Mutating a minibinder against a Pseudomonas site-specific integrase

A lone tryptophan, accompanied by two tyrosines, marked a largely helical site on the target, a site-specific integrase from Pseudomonas. Every structure and outcome described here was computed, and none was measured.

Target sequence: MKVKAGIAKDARLSFDRADLGKVLNLTALKREAQKHAWRYWLPLLGRATGARLEELCQLFTDDIITLQGTPCIRIDDTHKEQKLKNESSRRVLPIHPELIQLGFLSYVENVRLSEAHRLFPDLEARRDQLGHAPSKWFGRYRYKHGVCDPRKTFHSFRHTFIDDLRDAGVQDSLLKRLVGHVDGSMTFGVYGSRIPLEAMLNAITGLDLHITQ

Starting binder, 70 residues: DEEEADERVEELIERLREQAKQPRGYMGKRMFLFLIRRVLERLERKYGRTGDEKYKDLMDELEEIEREFQ

This is the structural model for those sequences.
């Protein structure tokens, strides 16, 4: 199966399984966490959500919510400091169980109890973007760990997420909701009571993240 | 409410004590010290505002945790 041929022509590449094992290596990520906790969480979140880097960098602790007993990430511009690429980017995403097992909710609670407000409070905006330093860091990090193709960037997590969901047979309408390609108000606004949370959780849980030790 | 806020501070101090003794990998030195500084600043303001020695006691406990981490 030639899953990546079309992506390469568009100058964007997904991560393959070997790439994921190299960039989602917990020993390596724990070393990076000594410098910044966001170095640990951003690659894991990118893999588990397919969210854009800036969407993750700008999260507040109150964007981590519980809907019907399911922990979720709200991608939204509720706070004036948050920016969305467009209205269709608004969505709620269940949190992959592997991230919970790794302690993501405990991390969120520590930051919430400190009243820092931002989930990654040591990020500073540059050129009006919080993602500038993480993007540069990830470029160095992936290269150091053997993912050297310059077409593979943080955004490759999103391409990989999309490819994996399609390969698993996830319906296109559900995929579009997960990645923010539908009317942005459908998950929060007039249609909020019709969020397909169980289907979204099943789709996300079905992904093997390929986290290595 | 003030009592609830105090409880949240005490809970975070306990979590930081656990981190110092059994480090979780996602919580590195820089984030640990950041959280300590935030709690110390809040306690300092509360102590300055109220004069209540309980806040001084909590600051002393947190400084001990910080020293043990180093």

The binder's first helix lay along target residues S106 to E115, and the following loop set binder Y26 against target Y40, W41 and Y107. Helix 2 reached from target Q34 to E115, while helix 3 stayed out of the interface. Each step mutated the best design so far, called the working design.

Step 1. Against the target, the L12→F form was predicted to perform better than the starting design. In helix 1, leucine had touched target N110, L113 and S114. Phenylalanine kept the last two, and binder Q19 gained a hydrogen bond to N110, although helix 2 lost bonds to target Q34 and S114. The larger ring may have reseated the helices. F12 entered the working design.

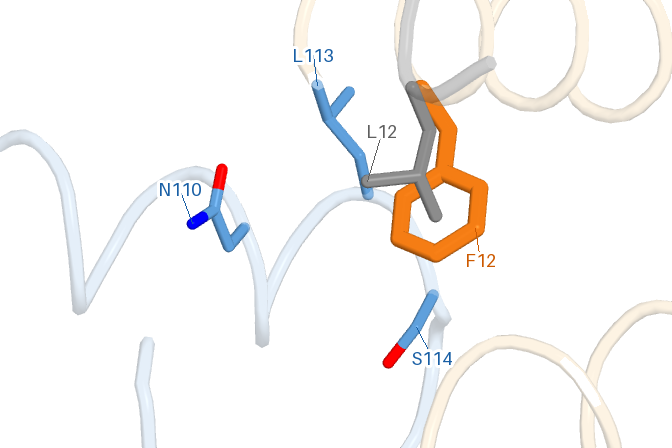
L12→F beside target N110, L113 and S114, with the old side chain gray, the new one orange and target residues blue. In every panel, a dashed line is a polar contact in that particular model; the text follows the consensus of the predictions, so the two can differ.

Step 2. Model output for M27→L, R30→G and R42→I showed greatly impaired binding. Loop residue 27 lost target N110. In helix 2, glycine traded packing against target K35 for a backbone bond with Q34, and isoleucine gave up the hydrogen bond to the target's S114 backbone. No single loss could be blamed, and the set was discarded.

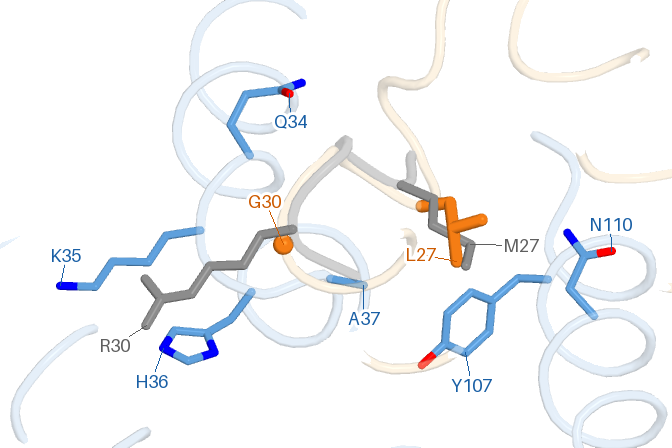
M27→L and R30→G with target Q34, K35, H36, A37, Y107 and N110.

Step 3. The predicted effect of A5→S, R15→N and R42→I on binding was strongly negative. In helix 1, residue 5 still only grazed target E115, while asparagine lost arginine's hydrogen bonds to target S106 and N110. I42 again lacked the S114 bond. Polar links were thus removed from two helices at once, and none of the mutations was kept.

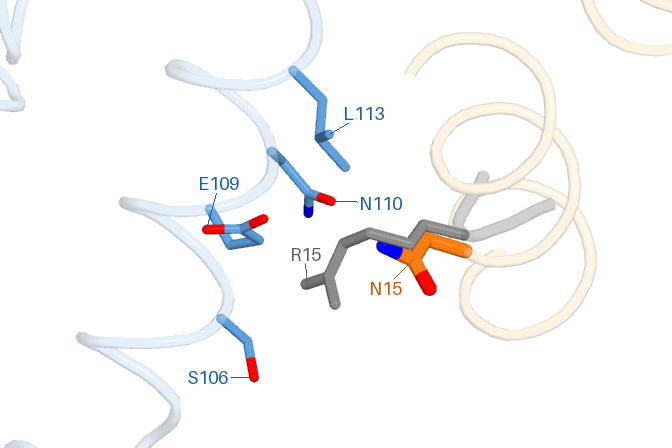
R15→N with target S106, E109, N110 and L113.

Step 4. Against the target, the form carrying only R42→I was predicted to perform far worse than the working design. No reliable pose emerged, so new contacts could not be read. Arginine had lain against target E115 and bonded to the S114 backbone, and a short hydrocarbon side chain presumably could not replace it. R42 stayed.

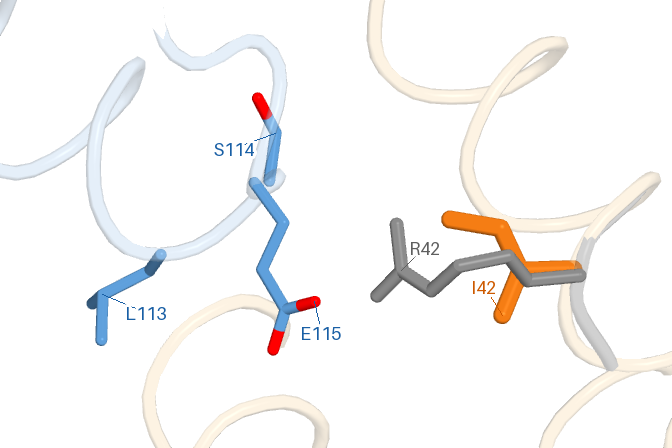
R42→I laid onto the earlier design's pose, near target L113, S114 and E115.

Step 5. Model output for E14→R in helix 1 and E68→Q in helix 3 indicated severely impaired binding. Neither position touched the target steadily before or after, so the contacts did not explain the result. Both glutamates were retained.

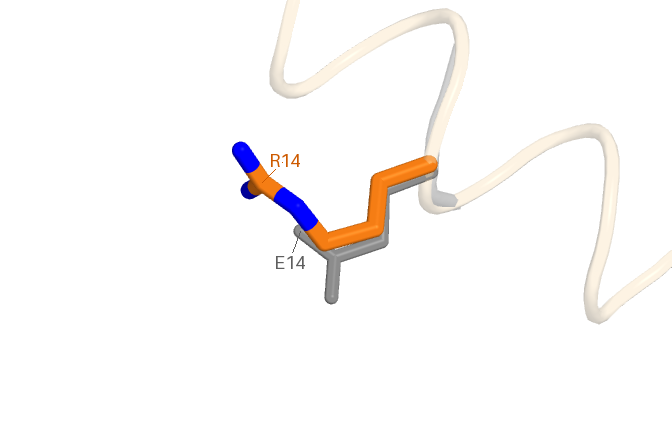
E14→R, with no target residue close enough to draw.

Step 6. The computed effect of R15→N alone was negative. Arginine had hydrogen-bonded to target N110 and to both the backbone and side chain of S106. Asparagine, probably too short to span that gap, merely brushed the surface, and binder Y26 also lost its bond to S106. R15 stayed.

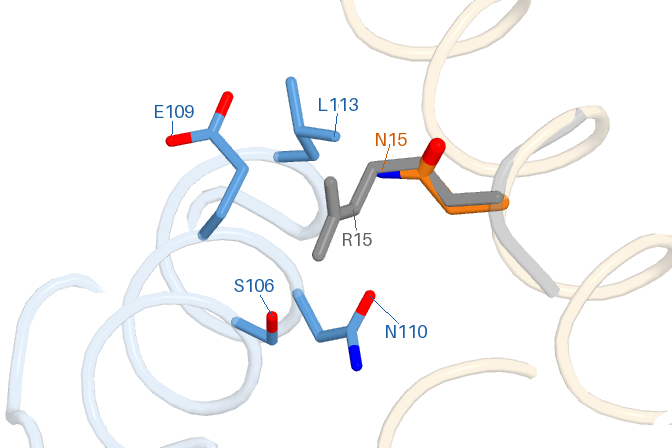
R15→N facing target S106, E109, N110 and L113.

Step 7. Against the target, the M27→L form was predicted to perform far worse than the working design. Methionine had reached from the loop to target Y107 and N110, whereas leucine met only Y107. A flexible, unbranched chain may have fitted better, though the contact change was small for so large an effect. M27 was kept.

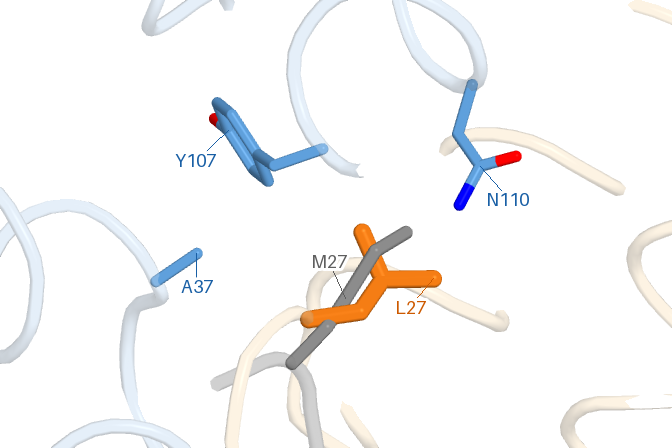
M27→L with target A37, Y107 and N110.

Step 8. Model output for A5→S, G25→E and E61→Q showed improved binding. Serine's hydroxyl bonded to target E115. In the loop, glutamate rested against the positively charged target K30, which glycine had scarcely reached, and binder R30 gained hydrogen bonds to target K35 and H36. Residue 61, in helix 3, made no lasting contact. All three mutations were carried forward, their separate contributions unknown.

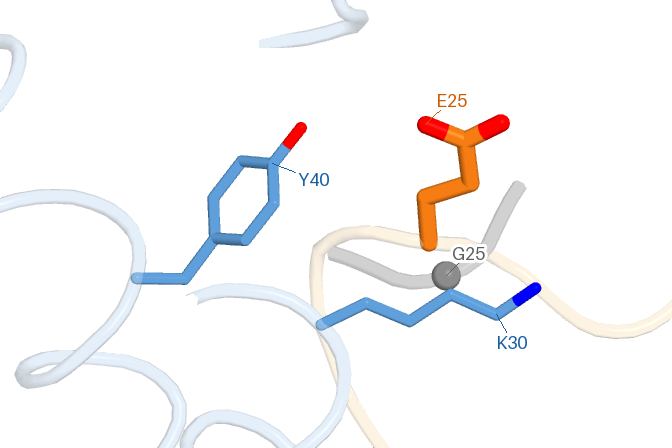
G25→E near target K30 and Y40.

Step 9. The modelled effect of S5→K, Y26→L and R42→K was strongly negative. K5 lost the hydrogen bond to target E115. Leucine still met target Y40, W41 and G103 but, lacking tyrosine's ring and hydroxyl, lost S106 and Y107. K42 kept a salt bridge to E115 without the S114 backbone bond, so conserving charge did not conserve every contact. The set was dropped.

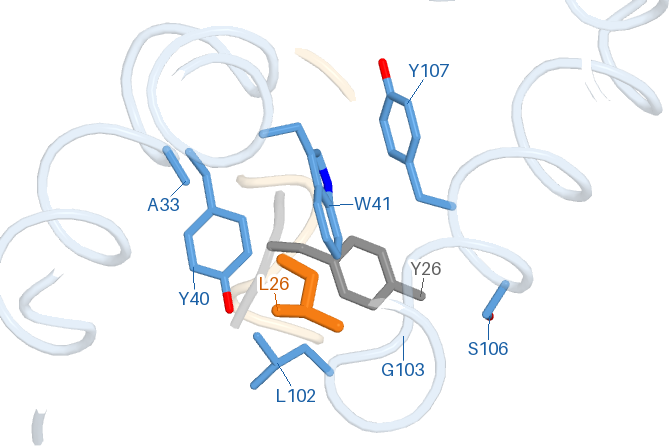
Y26→L among target Y40, W41, G103, S106 and Y107.

Step 10. Against the target, the form with R8→A, E25→K and R38→K was predicted to perform far worse than the working design. Alanine removed a salt bridge from helix 1 to target E115. K25 hardly touched target K30, perhaps because like charges repel, and K38 in helix 2 lost the contact with target A116. None was adopted.

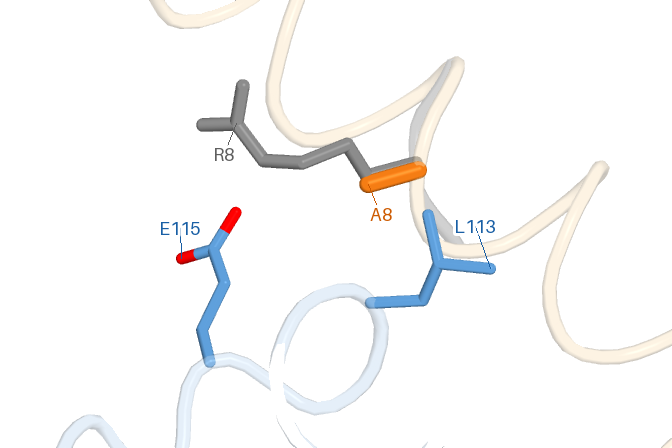
R8→A with target L113 and E115.

Step 11. Model output for E11→R and I65→L indicated improved binding. In helix 1, glutamate had placed a negative charge near target E109; arginine formed a salt bridge there and still lay against target L113. This reversal was the likelier cause, since residue 65 in helix 3 had no steady target contact, but it was not tested alone. Both joined the working design.

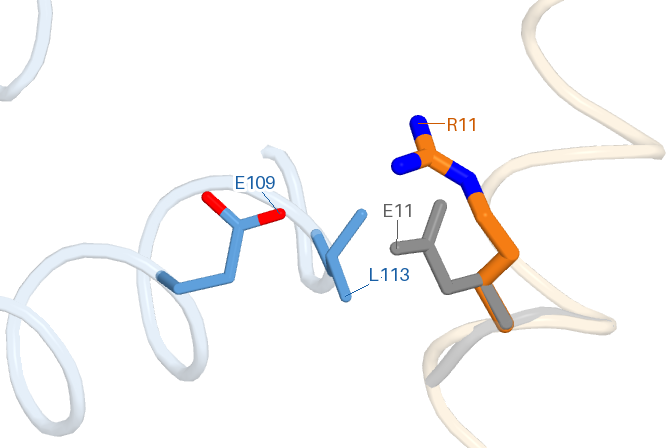
E11→R with target E109 and L113.

Step 12. The predicted effect of R11→A, R15→L and K29→V was negative. Alanine gave up the new salt bridge. Leucine covered target E109, N110 and L113, but its side chain could form none of arginine's hydrogen bonds. Residue 29, in helix 2, only skimmed target Q34 either way. Nonpolar packing apparently did not repay the polar losses, and the working design stood.

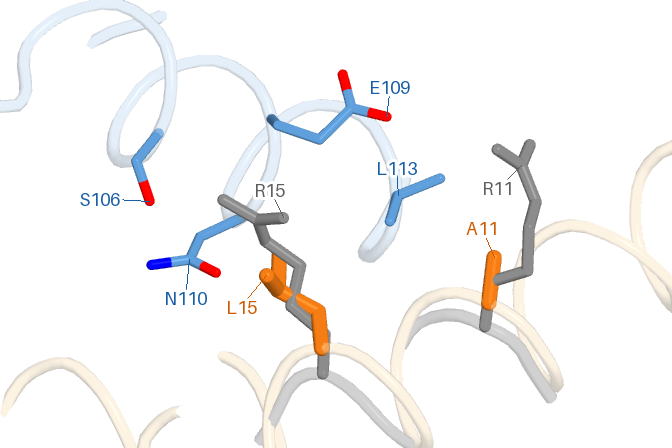
R15→L and R11→A with target S106, E109, N110 and L113.

Step 13. Against the target, the form with F12→L, L16→T and R42→H was predicted to perform far worse than the working design. L12 still met target L113 and S114, but binder Q19 lost its bond to N110, mirroring step 1. T16, in helix 1, lost a marginal contact with N110. Histidine, shorter than arginine and mostly neutral, kept neither the E115 salt bridge nor the S114 bond. All three were rejected.

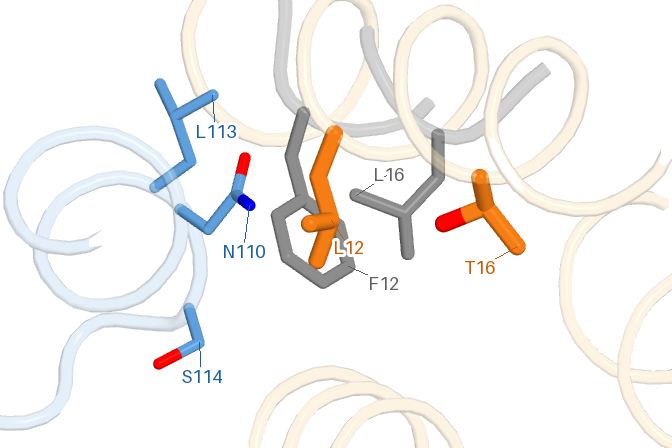
F12→L and L16→T with target N110, L113 and S114.

Step 14. Model output for R8→E, E25→T and R38→D showed greatly impaired binding, with no dependable pose. R8 and E25 had formed salt bridges with target E115 and K30, and R38 had rested on target A116. Removing those pairs while adding two acids near E115 plausibly turned attraction into repulsion. The set was discarded.

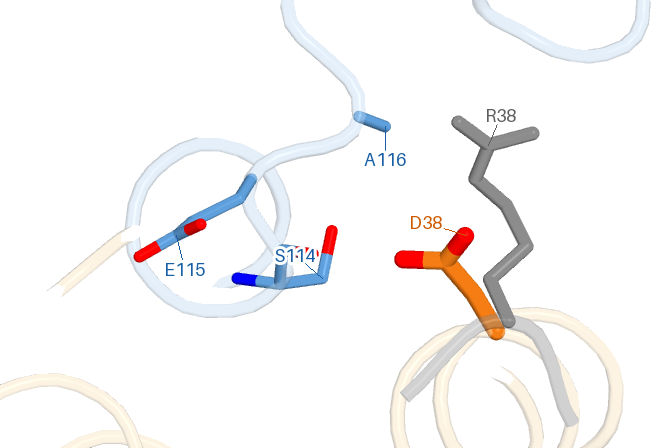
R38→D laid onto the earlier design's pose, near target S114, E115 and A116.

Step 15. The computed effect of R30→G was negative. Arginine's packing against target K35 gave way to a glancing contact with Q34, and a new backbone bond from binder K29 to target Q34 evidently did not compensate. Glycine may also have loosened helix 2. R30 remained.

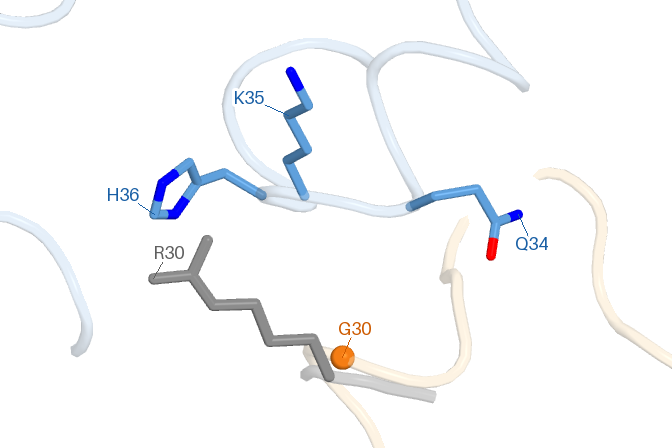
R30→G with target Q34, K35 and H36.

Step 16. Against the target, the form with R15→N and M27→L was predicted to perform far worse than the working design. Asparagine bonded to target N110 but not S106, and leucine shifted from target Y107 to Y40. Binder Q19, E25 and Y26 also lost contacts, suggesting a disturbance through the loop. Neither mutation was kept.

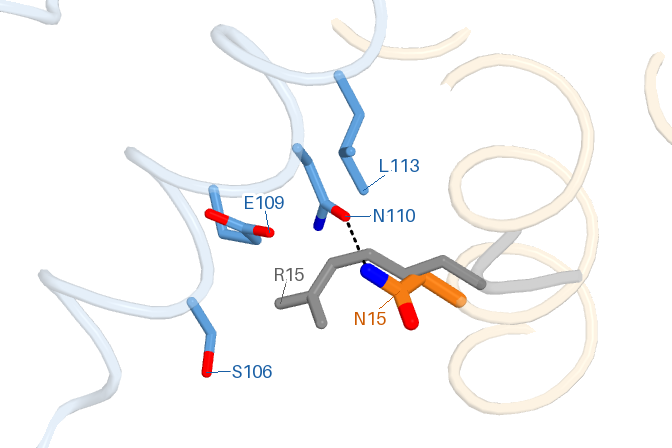
R15→N beside target S106, E109, N110 and L113.

Step 17. Model output for R15→N alone, now in the updated working design, indicated impaired binding. As in step 6, the bonds to target S106 and N110 vanished, along with the bond from binder Y26 to S106. Arginine's reach seemed to matter in both backgrounds, and it was retained.

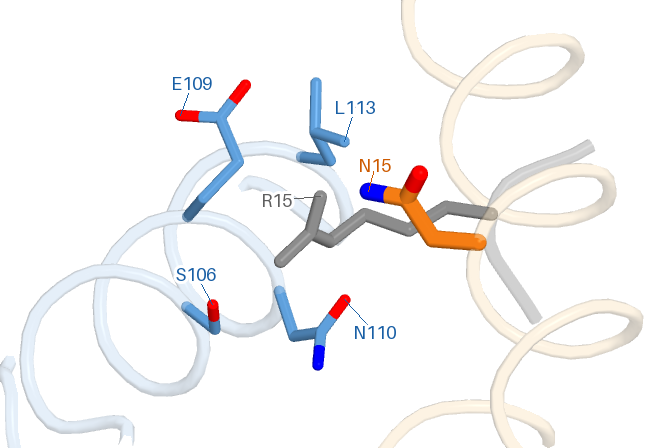
R15→N near target S106, E109, N110 and L113.

The best design was the one from step 11, carrying A5→S, E11→R, L12→F, G25→E, E61→Q and I65→L. It was predicted to bind far better than the start, with a confidently modelled interface.

Final sequence: DEEESDERVERFIERLREQAKQPREYMGKRMFLFLIRRVLERLERKYGRTGDEKYKDLMDQLEELEREFQ

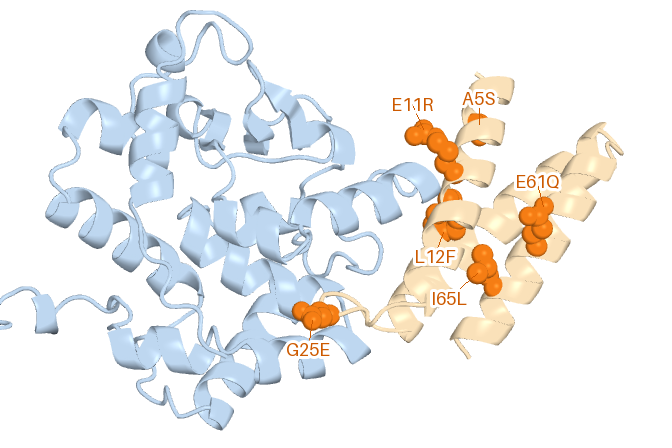
The final complex, with the target pale blue, the binder pale orange and side chains that differ from the start as orange spheres.

The predictions favored long hydrogen-bond donors at two binder positions: R15 for target S106 and N110, and R42 for the target's S114 backbone and E115. Single mutations also supported an aromatic F12 against target L113 and S114, a flexible M27 against target Y107, and R30 against target K35. Evidence from combined mutations was less direct, but favored Y26 in the aromatic patch around target W41, R38 on target A116, and complementary charges, with R8, R11 and E25 facing target E115, E109 and K30, respectively. The predictions disfavored shortening the interface arginines, substituting leucine at position 27, and setting like charges opposite each other.